# Minibinder mutations against a bacterial CYTH domain-containing protein

The target is a bacterial CYTH domain-containing protein.

Target sequence: MRDRTRNNREIERKFLVKQLPEKLKRRRHYPIAQGYLASEPGGRHVRLRKKGKTASLTFKVGRGAHREEREVKLSPKQFAALWPGTAGRRLRKLRYEIPWRNLMIEIDVYRGKHSGLVVAEVEFPDLATCREFKPPRWFGREVTSQKRYSNVRLANE

Starting binder: DDRRRVEEAIEIVRRLQEDIEFLEEAILFLLRYARRPGDRGDSRHAKRALFELIKFIEKQIRRLERIIRALDKRRRRRRR

Folding the sequences together gives this model.
Amino acid sequence: MRDRTRNNREIERKFLVKQLPEKLKRRRHYPIAQGYLASEPGGRHVRLRKKGKTASLTFKVGRGAHREEREVKLSPKQFAALWPGTAGRRLRKLRYEIPWRNLMIEIDVYRGKHSGLVVAEVEFPDLATCREFKPPRWFGREVTSQKRYSNVRLANE
Amino acid sequence: DDRRRVEEAIEIVRRLQEDIEFLEEAILFLLRYARRPGDRGDSRHAKRALFELIKFIEKQIRRLERIIRALDKRRRRRRR
């Protein structure tokens, strides 16, 4: 069977944040509530997310080296019907967006049981830009490959 | 025009092929997950989630139908 991976936003790096940048509150930001209906250690999952007022259901269930996902927009009624199925597997955070050159830095400030955790995510257009990226001084340790800081792991803890 | 509409229809068909294969993977994943002991609530919601993915695919099929109908409509208007 041919690999049918769609070309999308899949090149990213994650960092802990040591010090919040000044004037972060002035940046575009929105609450995120996220929960998992199903998940497995290999990273496949079915996820509900409410991002501001927009709700979605994401399937990340593809096989192969390059995992494909599908996102379905949900009405408030559809979200409410599914949300109880995520009990015990949820997280809440506030996402801030910081434009930086031709990149977008997303700062996630976690709430609830993960209060105090702040993670920066940066998505890159290509591998060369990713490799050449020099993190700002207020970024801490890179955690891109650490499953401990994945949203599915955080939601289950 | 008709050329643009045909190109759009072909793209929808191509995406539908990908979405059906993805649906197979989603069904296999969630059926395995739904058979876990003690997860009766998760099983119900997992099935509901699959239904939402199916509805999405149905919407794309209905979009394709509308494009096809529009082609036929224009040919009738040009004939006398």

All structures and binding effects here are computed and would take experiments to confirm.

1. The first mutant has tryptophans in place of Glu21 and Leu30, both in the binder's first helix. Glu21 has no lasting target contact, while Leu30 touches the target's Val46. The pair is predicted to weaken binding, so the starting design remains the template. Trp21 reaches the target's Gly62 and His66, but Trp30 loses Val46, perhaps because its ring is too bulky for that spot.

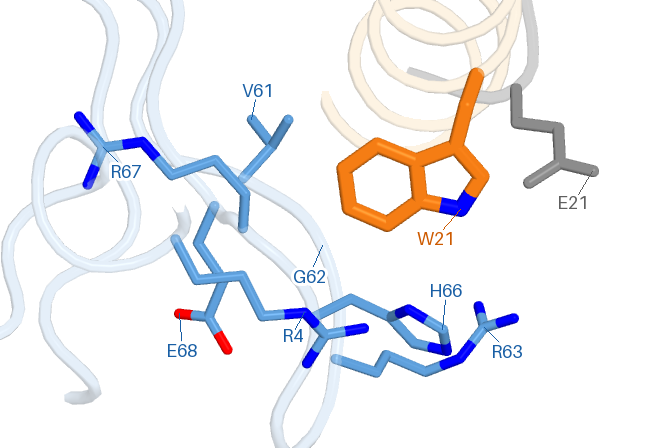
Tryptophan in place of Glu21 near target Gly62 and His66, with the old side chain gray, the new one orange and target residues blue. Dashes in these pictures mark polar contacts in a single prediction; the description keeps to bonds found in a majority of the models.

2. Methionine goes in place of Phe29, a first-helix residue lying against the target's Ala38, Ser39, Glu40, Arg44, His45, Val46 and Val61. This mutant is expected to be a weaker binder and is dropped. Met29 keeps only Glu40, Arg44 and His45, suggesting that a slim, flexible chain cannot cover these strands as a flat ring does.

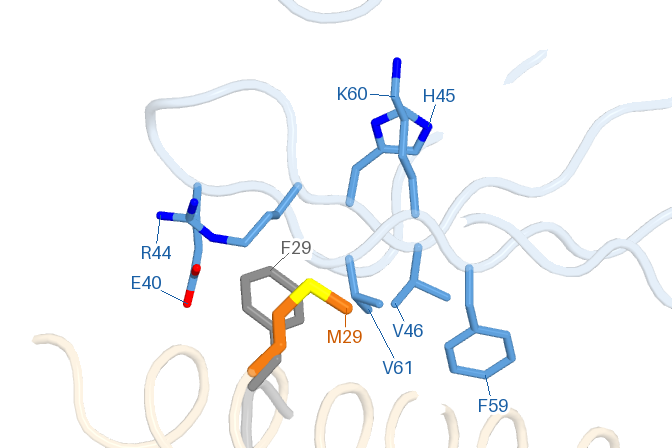
Methionine in place of Phe29, with target Glu40, Arg44, His45 and Val46.

3. This mutant carries leucines in place of Phe22 and Glu52. In the first helix, Phe22 touches the target's Phe59, Val61, Glu69 and Arg70. In the second, Glu52 meets the target's Leu57 and Leu74 and hydrogen-bonds to its Gln78. The mutations are predicted to improve binding, and both enter the template. Leu22 retains Val61 and Arg70, and Leu52 retains Leu57 and Gln78. Removing a charge from greasy surroundings may help, though neither mutation is tested alone.

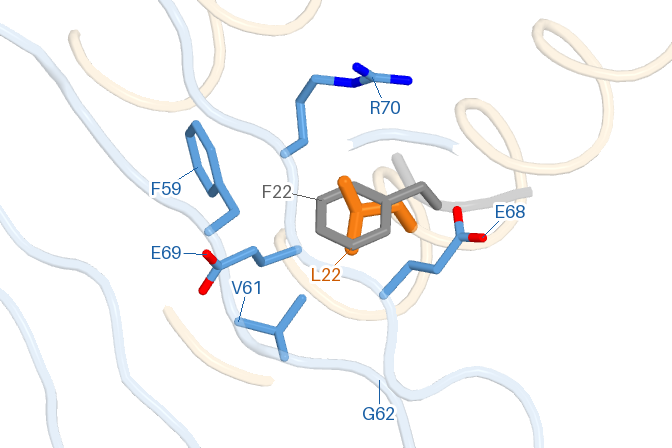
Leucine in place of Phe22, with target Phe59, Val61, Glu69 and Arg70.

4. Aspartate is put in place of Arg15, a first-helix residue whose positive charge sits near the target's Arg70. The reversal is predicted to strengthen binding and is carried forward. Asp15 forms a salt bridge and a backbone hydrogen bond with the target's Arg67, and the binder's Glu18 and Asp19 also engage that loop residue. Turning repulsion into attraction probably explains the gain.

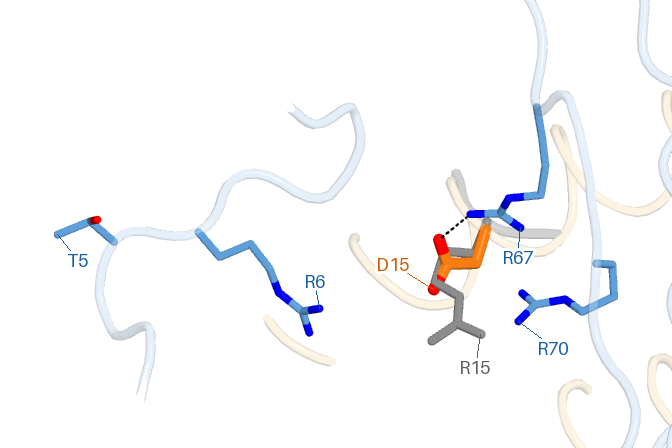
Aspartate in place of Arg15, with target Arg67 and Arg70.

5. Isoleucine in place of Phe29 comes with threonine in place of Arg36. Phe29 covers the target patch around Val46, and Arg36, in a binder loop, hydrogen-bonds to the backbone of the target's Ser39. A far weaker binder is expected, and the template stays. No reliable bound structure emerges. Losing the ring is a plausible cause, given mutant 2, but Arg36 may matter too.

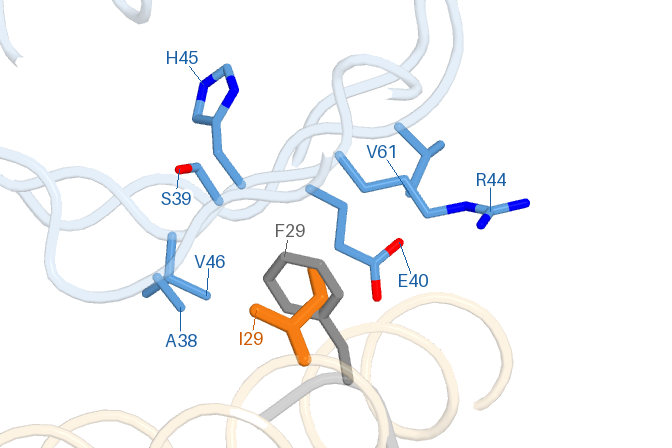
Isoleucine in place of Phe29, with target Ala38, Arg44, Val46 and Val61.

6. The first helix receives isoleucine in place of Glu18 and proline in place of Glu21. Glu18 rests against the target's Arg67 and hydrogen-bonds to its backbone, while Glu21 now touches the target's His66. Together they are predicted to impair binding severely, and neither is kept. Ile18 only grazes the target's Arg6 and Glu68, Pro21 holds no contact, and the binder's salt bridges to Arg67 disappear. Isoleucine's side chain cannot hydrogen-bond and proline tends to kink helices, so either could be responsible.

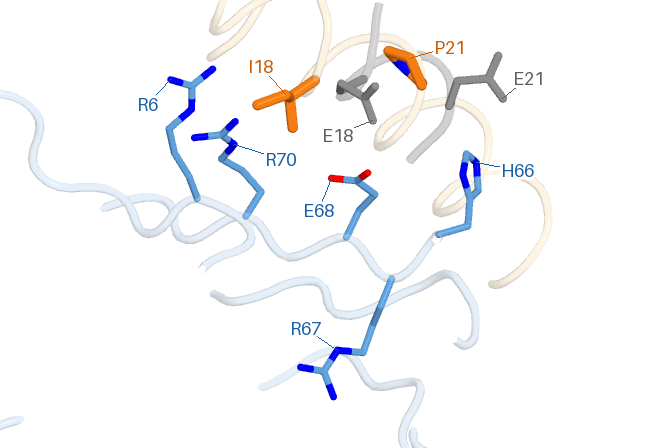
Isoleucine in place of Glu18 and proline in place of Glu21, with target Arg6, His66, Arg67 and Glu68.

7. Leucine goes in place of Tyr33, which lies on the target's Ala38 and Ser39 from late in the first helix. This one mutation is predicted to weaken binding greatly and is discarded. The mutant cannot be placed on the target with confidence. Leucine may lack the reach and flat face needed to cover these small residues.

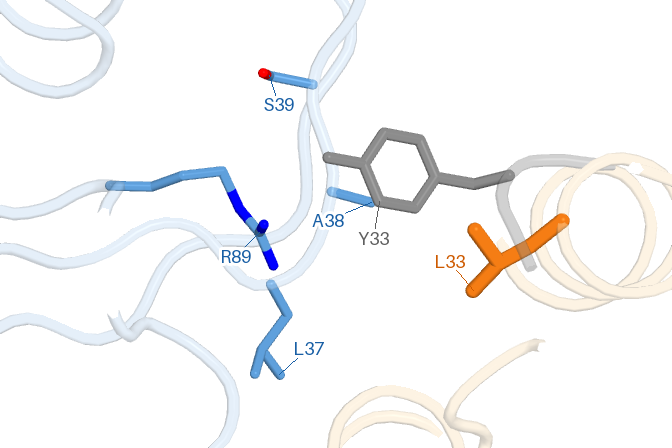
Leucine in place of Tyr33, overlaid on the template's pose, with target Ala38 and Ser39.

8. The second helix takes isoleucine in place of Leu50 and glutamine in place of Leu52. Leu50 just brushes the target's Phe59, and Leu52 touches its Leu57 and Gln78. The mutant is expected to be a much weaker binder, leaving the template unchanged. The binder shifts on the target: Ile50 has no stable contact, Gln52 moves to Ala81 and Leu82, and the binder's Asp15 trades Arg67 for Arg2. A preference for a nonpolar residue at 52 would fit mutant 3, but both results involve a second mutation.

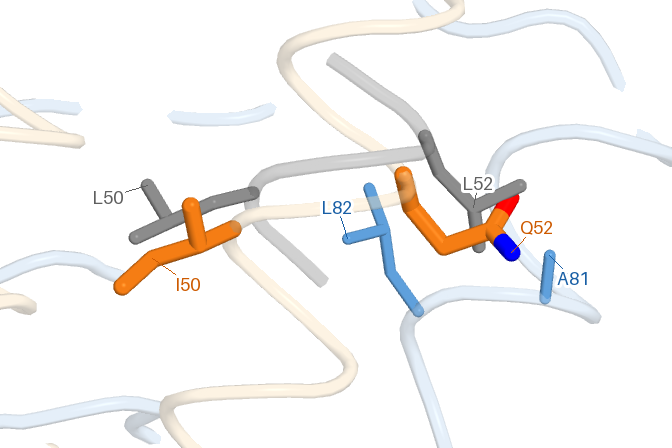
Glutamine in place of Leu52 and isoleucine in place of Leu50, with target Ala81 and Leu82 and the old binder overlaid on the new pose.

9. Lysine in place of Leu31 is paired with leucine in place of Phe56. Leu31, in the first helix, has no regular target partner, while Phe56, in the second, touches the target's Arg70 and Val72. Predicted binding is about the same, and the template is retained. Lys31 also stays clear of the target, and Leu56 keeps both contacts, so a ring seems unnecessary there.

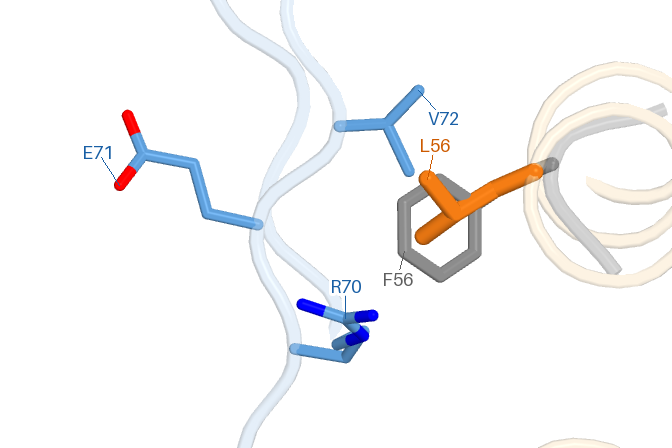
Leucine in place of Phe56, with target Arg70 and Val72.

10. Methionine is put in place of the binder's His45, which sits in the second helix against the target's Leu82, Pro84 and Gly85. The mutation is predicted to make little difference and is not adopted. Met45 loses Pro84 but keeps the other two, apparently covering this helical surface well enough.

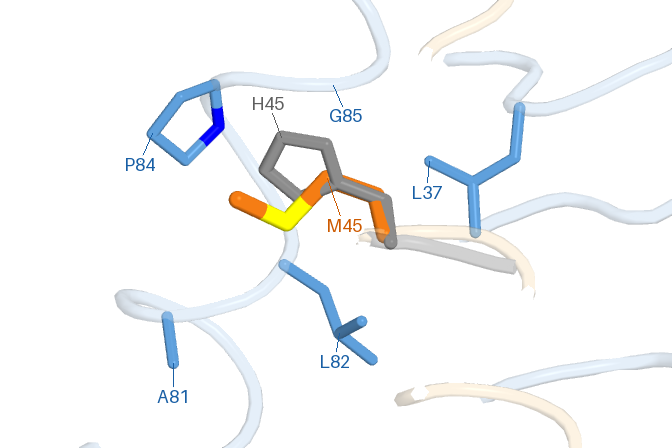
Methionine in place of His45, with target Leu82, Pro84 and Gly85.

11. This mutant has threonine in place of Glu18, a partner of the target's Arg67, and valine in place of Leu53, which touches the target's Phe59 from the second helix. The pair is predicted to impair binding sharply and is set aside. No dependable complex is modelled. Both new side chains are shorter and branch near the backbone, which could cost reach and helix stability.

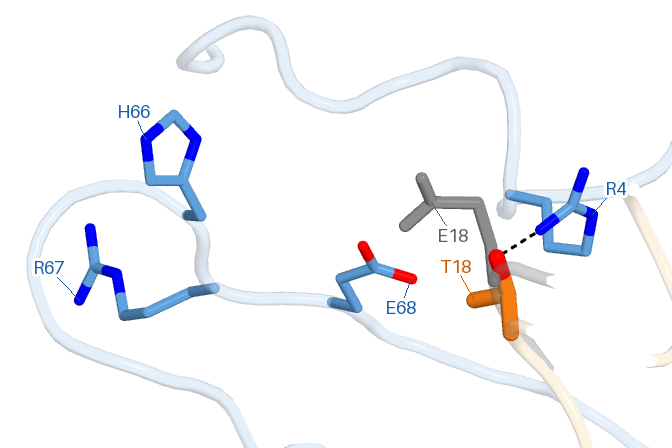
Threonine in place of Glu18, with target His66, Arg67 and Glu68.

12. Methionine in place of Glu21 accompanies phenylalanine in place of Leu53. The old residues touch the target's His66 and Phe59, respectively. The result is expected to be a stronger binder and becomes the template. Met21 keeps His66, which now also hydrogen-bonds to the binder's Glu18, and Phe53 spans Phe59 and Arg70. An aromatic ring suits both a phenyl neighbor and arginine's flat charged group, though the gain could come from either mutation.

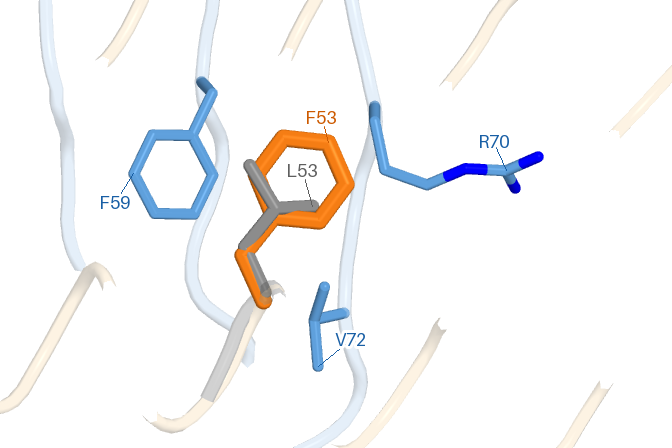
Phenylalanine in place of Leu53, with target Phe59, Arg70 and Val72.

13. The binder takes valine in place of Leu23, a first-helix residue with no persistent target contact, and asparagine in place of His45, which covers the target's Leu82, Pro84 and Gly85. These mutations are predicted to weaken binding substantially and are not kept. Val23 stays off the target, and Asn45 touches only its Leu37. Asparagine may be too short and polar for a surface that accepts histidine or methionine, or valine may unsettle the binder's fold.

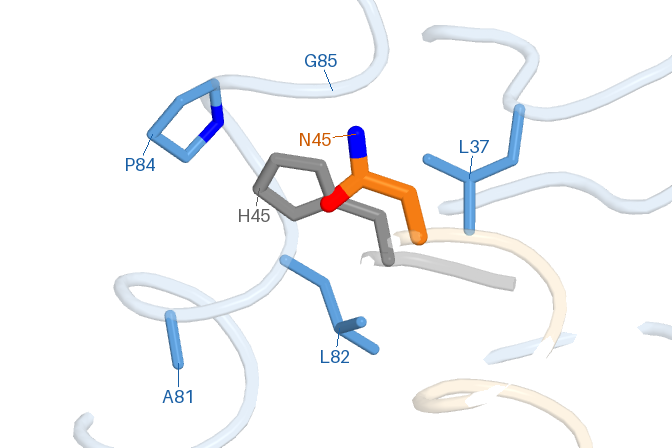
Asparagine in place of His45, with target Leu37, Leu82, Pro84 and Gly85.

14. Leucine goes in place of Asp19, and glutamine in place of Arg48. Asp19 forms salt bridges from the first helix to the target's Arg67 and Arg70. Arg48, in the second, touches the target's Ala81 and Leu82 and hydrogen-bonds to the Ala81 backbone. A much weaker binder is expected, so the template stands. Leu19 still meets Arg70, Gln48 makes only glancing contact, and the binder's Asp15 and Glu18 lose hydrogen bonds to the target loop. Disruption of this acidic cluster is a likely contributor.

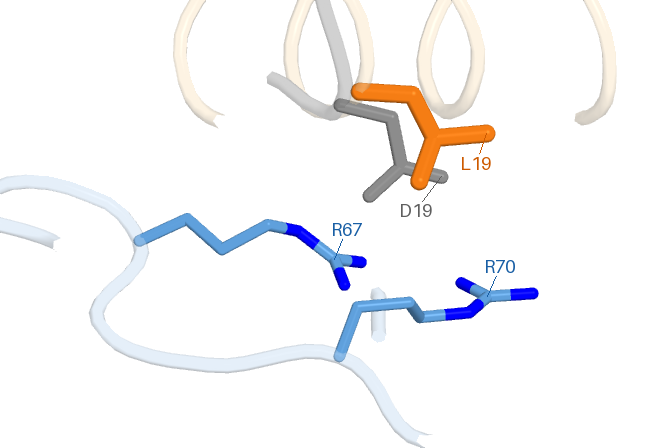
Leucine in place of Asp19, with target Arg67 and Arg70.

15. Isoleucine is put in place of Phe53, whose ring meets the target's Phe59 and Arg70. The mutation is predicted to impair binding heavily and is dropped. The modelled position of the binder becomes uncertain. Since earlier templates accommodate leucine here, the trouble may be branching next to the backbone, shared with valine in mutant 11, as well as the missing ring.

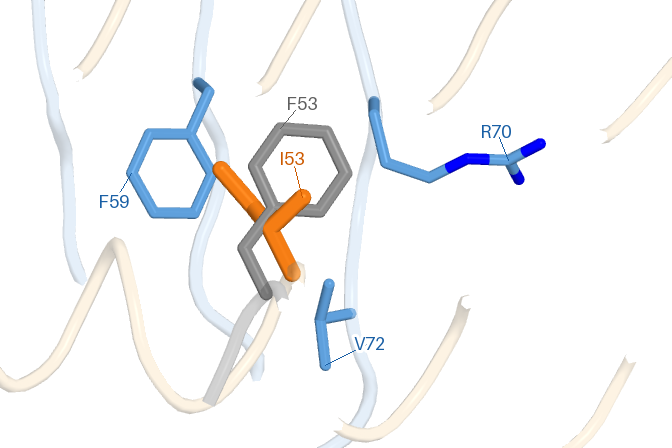
Isoleucine in place of Phe53, overlaid on the template's pose, with target Phe59 and Arg70.

16. Tyrosine goes in place of Arg48, the binder's contact with target Ala81 and Leu82. The mutant is expected to bind about as well as the template, which is retained. Tyr48 touches both residues without the backbone hydrogen bond, suggesting that covering them matters more than carrying a charge.

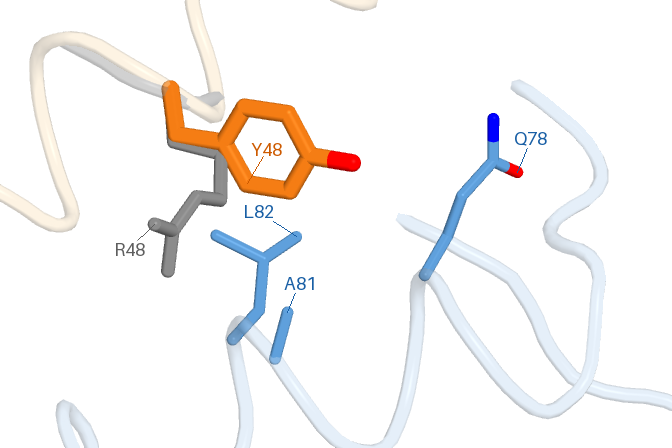
Tyrosine in place of Arg48, with target Gln78, Ala81 and Leu82.

17. Valine in place of Glu25 is combined with methionine in place of Phe29. Glu25, in the first helix, forms salt bridges with the target's Arg44 and Arg63 and touches its Val61, beside the patch under Phe29. The pair is predicted to weaken binding greatly and is discarded. No trustworthy bound arrangement results. Methionine alone is already unfavorable in mutant 2, and removing the salt bridges probably adds to the loss.

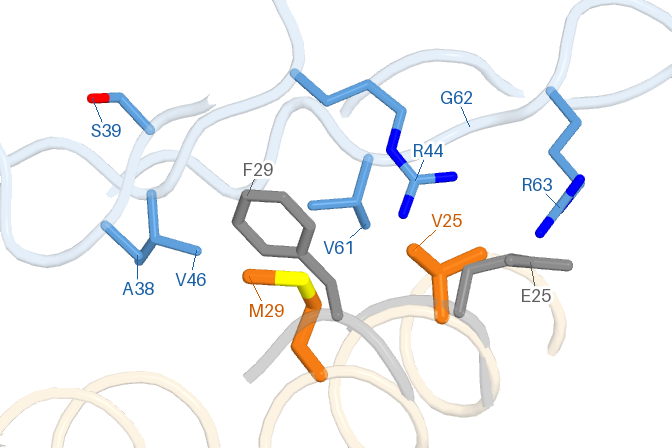
Methionine in place of Phe29 and valine in place of Glu25, overlaid on the template's pose, with target Arg44, Val46, Val61 and Arg63.

The best design is mutant 12, which differs from the start by Asp15, Met21, Leu22, Leu52 and Phe53. It has a confidently modelled interface and is expected to be a far stronger binder than the starting design.

Final binder: DDRRRVEEAIEIVRDLQEDIMLLEEAILFLLRYARRPGDRGDSRHAKRALFLFIKFIEKQIRRLERIIRALDKRRRRRRR

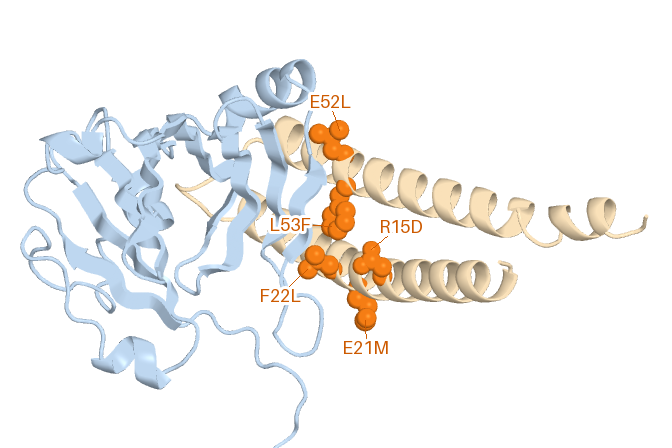
The final complex, with the target pale blue, the binder pale orange and the mutated side chains as orange spheres.

The predictions favor a binder that combines acidic residues with aromatic rings. Asp15, Glu18 and Asp19 gather around the target's Arg67 and Arg70, and Glu25 pairs with its Arg44 and Arg63, though only position 15 is tested alone. Phe29 and Tyr33 cover the target strands around Ala38 and Val46, and Phe53 meets its Phe59 and Arg70. Each of these rings fares better than the nonaromatic replacement tried singly.

Leucines at binder positions 22 and 52 and methionine at 21 are favored, on evidence from paired mutations. There is more freedom at 45 (histidine or methionine), 48 (arginine or tyrosine) and 56 (phenylalanine or leucine). The predictions argue against a positive charge at 15 and isoleucine at 53. Less certainly, they also disfavor removing acids from the arginine-facing cluster, putting proline in the first helix, and placing small polar side chains at 45 or 52.